# Fitting a minibinder to dihydrofolate reductase

A loop histidine of dihydrofolate reductase sits among three aromatic side chains of this 65-residue minibinder, whose opening loop reaches into a neighboring hydrophobic cleft. All structures and binding effects here come from computation, not experiment.

Target: MITFVWAEDENGLIGSKGNLPWHLPADMQFFKKVTLTGDVVMGRKTLESIPNPPLKNRKNIVLTSKHDLDFKEGVICHSKKEIMEEVKHSKKPLHVIGGVSLFKLFIDDVDMLYRTVIHDSFEGETYMPEIDYSEFELIEEEEGTVDVKNKYPHTFQIFKRK

Starting binder: MQYWPLKRKEFNKLLELFLKDREEFKKLFTKYFLKYYGGNGSSYSDEEIEAAYEEFKEYLKEYLQ

The two are predicted to dock like this:
């Protein structure tokens, strides 16, 4: 099973200068809860944005064209084929956590979408690739609680491919 | 990505201060938080910054386990 796990603003923005433009601990908790159920796969830039890799208690797979990347705490792959070979005997989901190139690489294979929508607009240059939501069914939706820790209105959504 | 937007050197410095000097830890955290989240159209009240600080302390406690 292949999944996408991400957060976007109301315009589909997912990043600004290598970072999230918002601080939203409830989304950090949702991301952790979902991704702890399986393995994670990410691009090199996404790995570089993590201040203390790896993501703890999860198999970390990194897709890169570079052969000199030193990441002993995880698995380095150079193609989608190598990623699929790495997880072929796994009974766990494979969670695609970004960036844009990783989402594009798996868009035709993804079974489940775990989307957080932040109901606000932020400044940035990195956007989620277009998803044909007509191919997916919304199976779960939960409004997040707004408080002093979580200042932005937000909704957690789970989609399943039809 | 849903992680603290810190460079690795910044994270390591905060971790060192968390263990050595909580007053300086709080000052440095506030500086980095405002560096990454304080900007045009985004402002944080003192109460909101304090809540983020408490959340980061809990994050570090979990990291050190």
């Amino acid at each position: 099973m292949i999944t996408f796990v991400w957060a976007e603003d109301e315009n589909g923005l997912i990043g600004s200068k290598g970072n999230l433009p918002w601080h939203l601990p409830a989304d950090m908790q949702f991301f952790k809860k979902v991704t702890l159920t399986g393995d994670v796969v990410m691009g090199r830039k996404t790995l570089e944005s993590i201040p203390n890799p790896p993501l703890k208690n999860r198999k970390n797979i990194v897709l890169t064209s570079k052969h000199d990347l030193d990441f002993k705490e995880g698995v380095i792959c150079h193609s989608k084929k190598e990623i699929m070979e790495e997880v072929k005997h796994s009974k766990k989901p494979l969670h695609v956590i970004g960036g844009v190139s990783l989402f594009k690489l798996f868009i035709d294979d993804v079974d489940m979408l775990y989307r957080t929508v932040i109901h606000d607009s932020f400044e940035g240059e990195t956007y989620m690739p277009e998803i044909d939501y007509s191919e997916f069914e919304l199976i779960e939706e939960e409004e997040g609680t707004v408080d002093v820790k979580n200042k932005y209105p937000h909704t957690f959504q789970i989609f399943k491919r039809k | 990505m849903q992680y603290w937007p810190l460079k690795r050197k910044e994270f390591n410095k905060l971790l060192e201060l968390f263990l050595k000097d909580r007053e300086e830890f709080k000052k440095l955290f506030t500086k980095y938080f405002l560096k990454y989240y304080g900007g045009n159209g985004s402002s944080y009240s003192d109460e909101e910054i304090e809540a983020a600080y408490e959340e980061f302390k809990e994050y570090l406690k979990e990291y050190l386990q």

Each variant is made from, and compared with, the best design so far, called the reference.

## Helix 1 and the cleft

Binder F11, in helix 1, rests against target P51 and N52. What does F11P do?

Prediction: Affinity falls, and the variant has no reliable placement. Proline removes the aromatic surface and probably disturbs the helix.

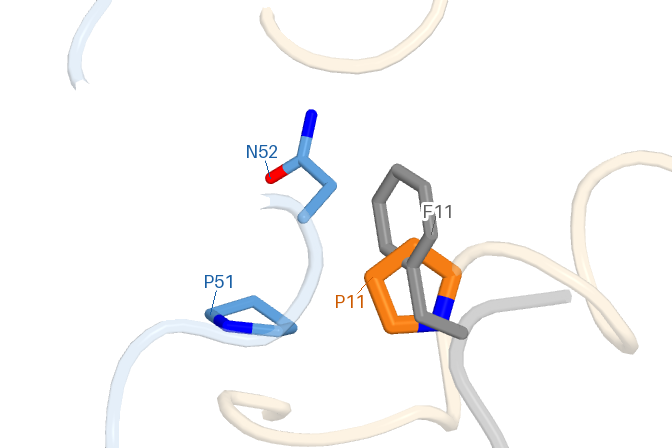
F11P overlaid on the earlier pose near P51 and N52, with the old side chain gray, the new one orange and target residues blue. Throughout, dashed lines are the polar contacts of just the one model drawn; a bond that most other predictions lack is treated as absent in the text.

Binder Y3, in the opening loop, only grazes target L20, M28 and P51. How does Y3F fare?

Prediction: It is a better predicted binder and becomes the reference. F3 settles against target F31, I50 and L55, an oily patch that likely suits a ring without a hydroxyl.

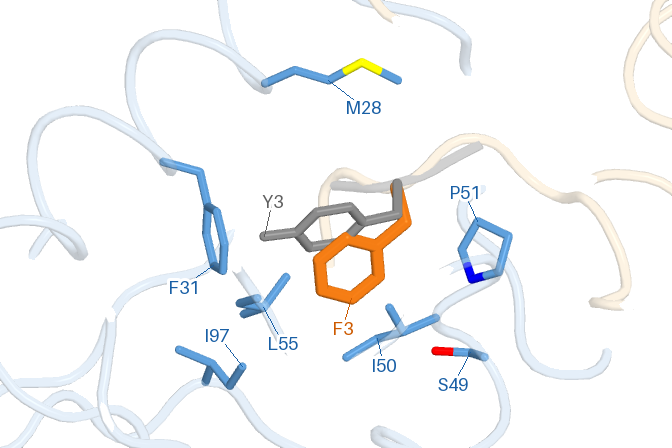
Y3F near target F31, I50 and L55.

## Helix 3 and the opening loop

In helix 3, binder E55 touches target P25 and forms a salt bridge with target K149. What follows from E55F?

Prediction: Affinity rises, and the edit is kept. F55 lies across target P25, M28 and Q29, while binder A52 gains contact with target H23. Covering this helical surface seems to outweigh the lost charge pair.

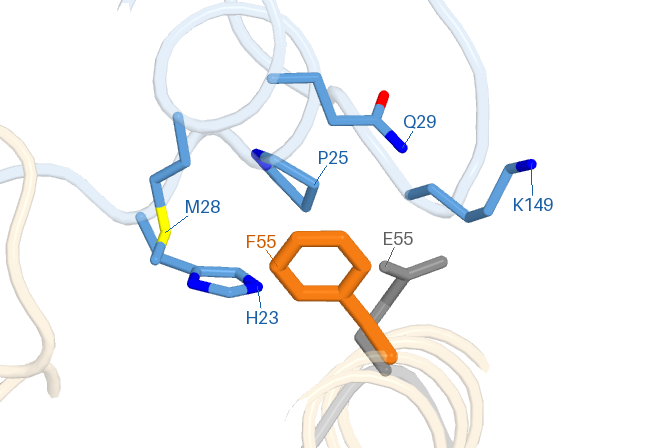
E55F among target P25, M28, Q29 and K149.

Binder Q2 hydrogen-bonds to target D27 and touches M28 and F31 nearby. What about Q2H?

Prediction: Binding is about the same, so the reference stands. Histidine retains the bond to target D27 and contact with F31, trading M28 for W6 and A7, apparently an even exchange.

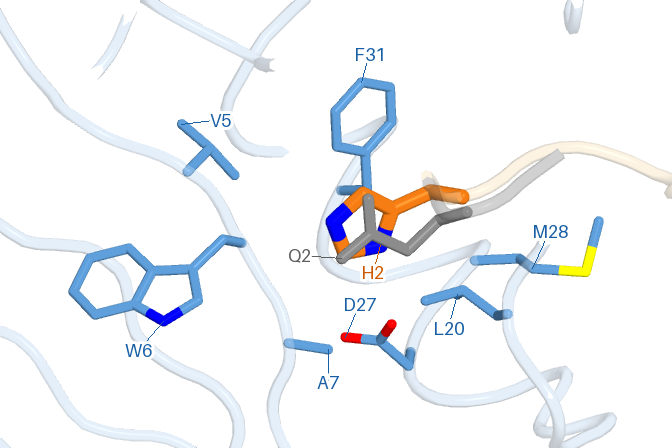
Q2H near target W6, A7, D27 and F31.

## The entrance to helix 1

Binder K7, just before helix 1, merely brushes target P51. How does K7G compare?

Prediction: The edit is predicted to impair binding. G7 makes no lasting contact, and binder R8, F55 and Y63 lose their holds on target I50, Q29 and K56, respectively. Glycine may loosen the backbone that positions the helix.

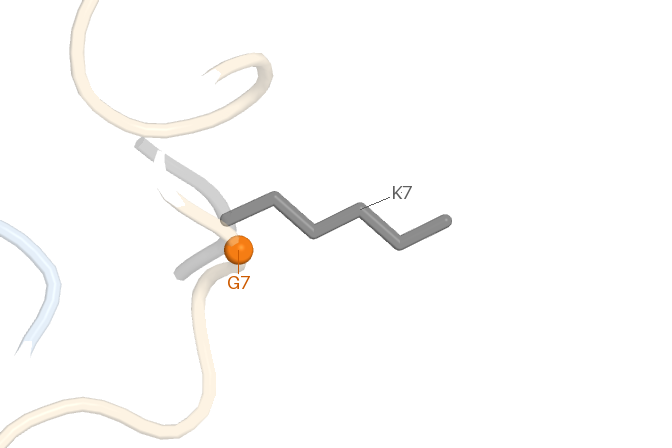
K7G, with no target residue close enough to draw.

Binder R8 hydrogen-bonds to the backbone of target L47 and I50 and leans on P51 and P53. What happens with R8Y?

Prediction: This is a poorer predicted binder. Y8 only skims target P51 and N52, and binder M1 replaces Q2 against target F31. Tyrosine probably cannot match arginine's reach and multiple donors for backbone carbonyls.

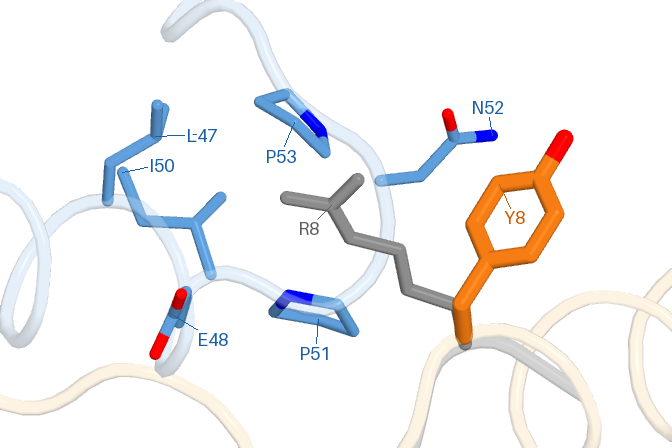
R8Y near target L47, I50, P51 and P53.

## The middle of helix 3

Binder F55 covers target P25, M28 and Q29. What is the effect of F55M?

Prediction: Affinity falls steeply. M55 touches target P25 and K149, as glutamate did, but cannot form a salt bridge, and binder Y63 leaves target K56. A broad ring appears to matter more than hydrophobicity alone.

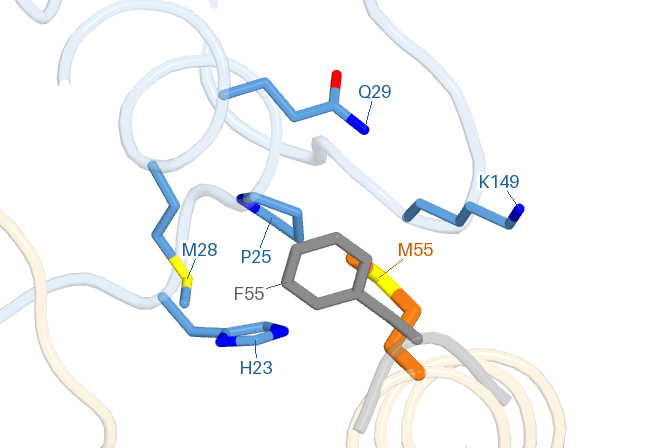
F55M among target P25, M28, Q29 and K149.

## Along the target's N19–H23 loop

In the binder's opening loop, P5 touches target N19 and L6 grazes target P51. How do P5N and L6F fare together?

Prediction: The pair is predicted to improve binding, and both edits enter the reference. N5 stays against target N19 and adds a hydrogen bond to the L20 backbone. F6 still only grazes target P51, and binder Y37 loses target P21. The new bond is a plausible cause, but neither edit is tested alone.

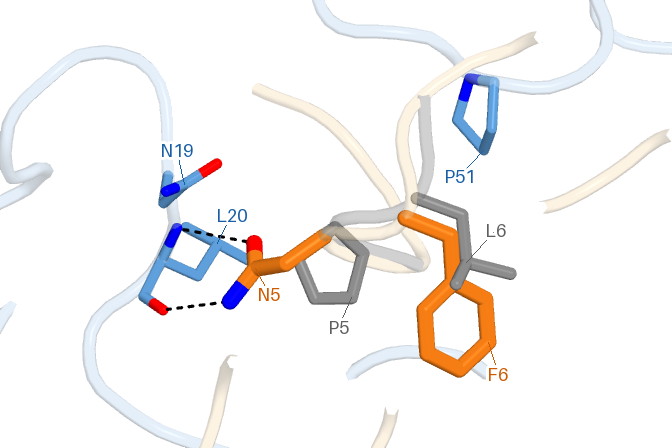
P5N and L6F near target N19, L20 and P51.

Binder N5 now touches target N19 and bonds to the L20 backbone. What does N5H bring?

Prediction: Affinity falls. H5 keeps both interactions and also presses on target L20, while binder M1 moves from that leucine to target I97. The contacts offer no clear explanation, though the ring may crowd the loop.

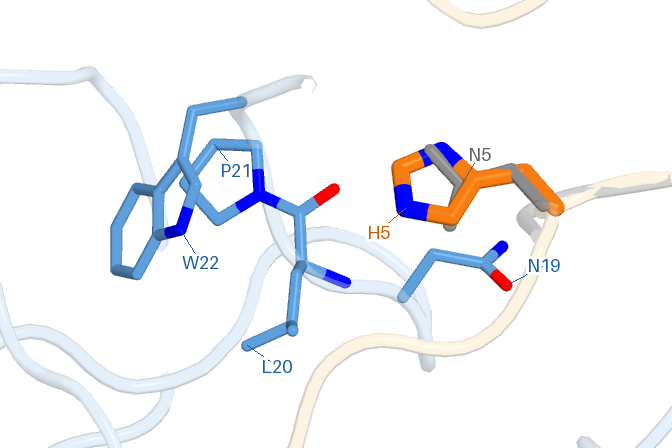
N5H beside target N19 and L20.

Binder F33, in helix 2, contacts target H23, and binder loop residue N40 lightly touches target P21, F122 and E123. What comes of F33I with N40Q?

Prediction: The variant is a far poorer predicted binder. I33 still meets target H23, and Q40 contacts target P21 and hydrogen-bonds to the E123 backbone. Binder Y44 loses its bond to target Y152. That loss or the missing ring could be responsible, and the edits cannot be separated.

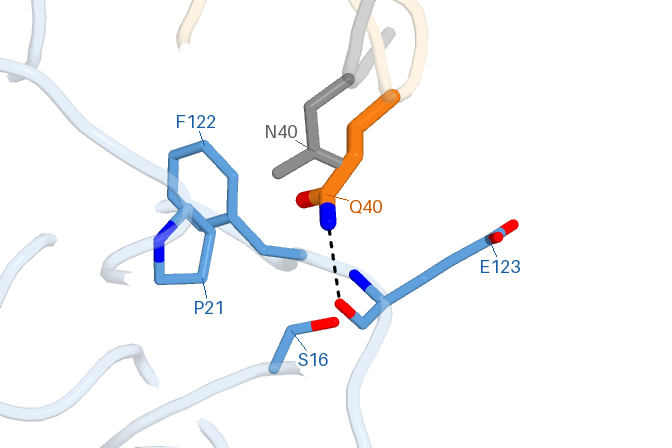
N40Q near target P21, F122 and E123.

## The cleft and the binder's flanking loops

In the current reference, binder Q2 only brushes target L20. What does Q2H do in this setting?

Prediction: Binding again hardly changes, and Q2 stays. H2 contacts target W6, A7 and F31 and hydrogen-bonds to D27. The cost of burying a polar ring may offset these gains.

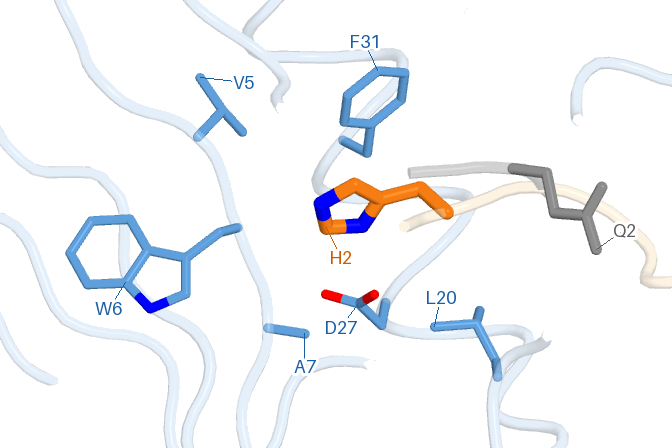
Q2H near target W6, A7, D27 and F31, with the old binder overlaid on the new pose.

Binder Y44, in the loop before helix 3, rests on target K151 and hydrogen-bonds to Y152, while binder Q2 still grazes target L20. What if Q2H is combined with Y44F?

Prediction: Affinity stays level, and neither edit is kept. H2 repeats its contacts, and F44 holds target K151 without the bond to Y152. Since Q2H alone is neutral, the hydroxyl looks dispensable.

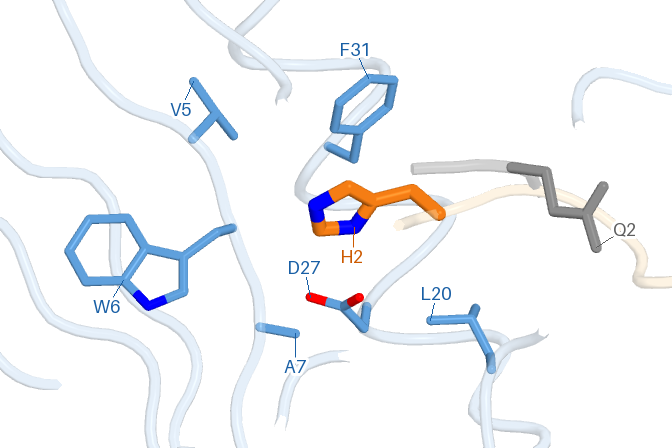
Q2H from the paired variant near target W6, A7, D27 and F31, with the old binder overlaid on the new pose.

Binder N5 sits against target N19, bonded to the L20 backbone. How does N5G compare?

Prediction: It is predicted to impair binding. G5 scarcely reaches target N19, the bond disappears, and binder F55 loses target Q29. Taken with N5H, this suggests the position prefers a compact polar side chain.

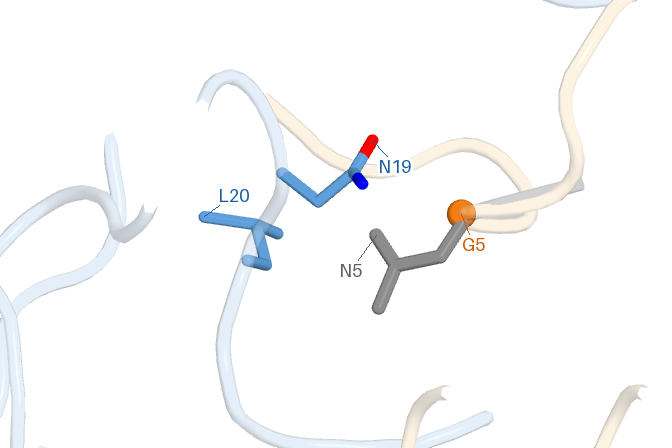
N5G beside target N19 and L20.

## Around the rim of the site

Binder F11 lies on target P51 and N52, and binder E62, in helix 3, forms a salt bridge with target K32. What do F11M and E62K do together?

Prediction: Affinity drops sharply, and the model cannot place the binder with confidence. K62 would face a like charge and M11 lacks the ring, so either edit, or both, may be responsible.

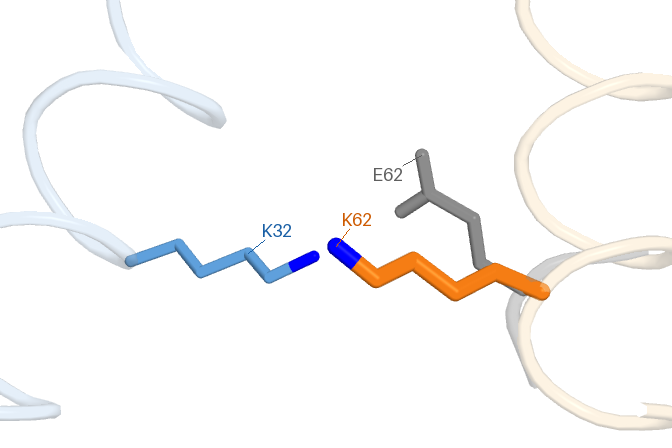
E62K near target K32, with the variant overlaid on the earlier pose.

Binder loop residue W4 touches target H23 and M28, and the backbone of binder S43 hydrogen-bonds to target K151. How does W4V with S43Q fare?

Prediction: It is a much poorer predicted binder. V4 contacts target P51 instead, while Q43 preserves the backbone bond. Binder S42 and F55 lose target Y152 and Q29, respectively, though binder Y59 gains target M28. Losing the large indole is the likelier cause, but it is not tested alone.

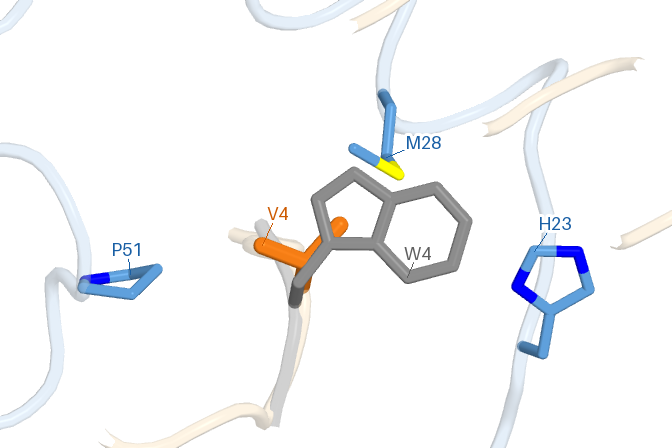
W4V near target H23, M28 and P51.

## Helix 3 against the target's V148 loop

Binder E47 makes only glancing contact with target V148. What does E47V change?

Prediction: Binding is essentially unaltered, and E47 stays. V47 nestles against target V148 and binder Y59 gains target M28, but these contacts may bury too little surface to matter.

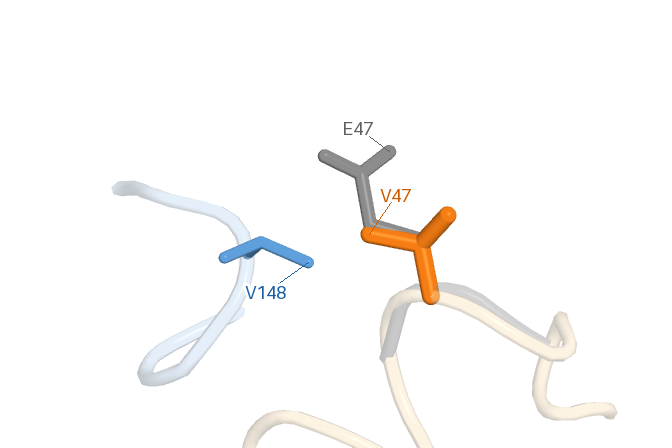
E47V beside target V148.

Binder A51 fits against target V148 and K149. What happens with A51K?

Prediction: The edit is predicted to impair binding severely. The binder shifts, and K51 finds no stable partner. A long, positive side chain probably fits poorly in a tight space beside a target lysine.

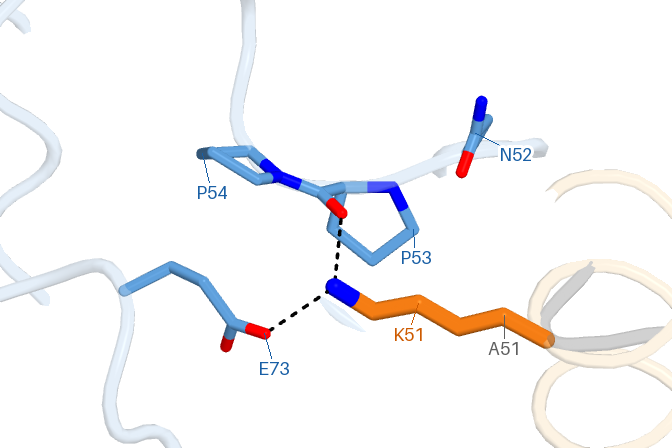
A51K near target N52, P53, P54 and E73, with the old binder overlaid on the new pose.

## What this target wants

The best design carries Y3F, P5N, L6F and E55F. It is a far better predicted binder than the start, with a confidently modelled interface.

Final binder: MQFWNFKRKEFNKLLELFLKDREEFKKLFTKYFLKYYGGNGSSYSDEEIEAAYEFFKEYLKEYLQ

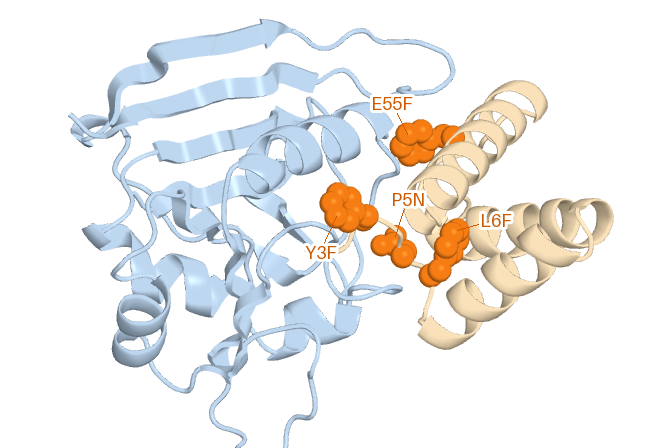
The final complex, with the target pale blue, the binder pale orange and the changed side chains as orange spheres.

The predictions favor phenylalanine at binder position 3, against target F31 and L55, and at position 55, across target H23, P25, M28 and Q29. They also favor side chains that bond to the target's backbone: binder R8 for target L47 and I50, and a compact N5 for target L20. Binder position 51 appears to need a small residue against target V148 and K149.

On the less certain evidence of paired edits, the predictions support keeping binder W4 and F33 around target H23, F11 on target P51 and N52, and E62 opposite target K32. Binder positions 2, 44 and 47 tolerate the edits tried, without gain. The choices to avoid, by these predictions, are glycine at 5 or 7, histidine at 5, tyrosine at 8, proline at 11, lysine at 51 and methionine at 55.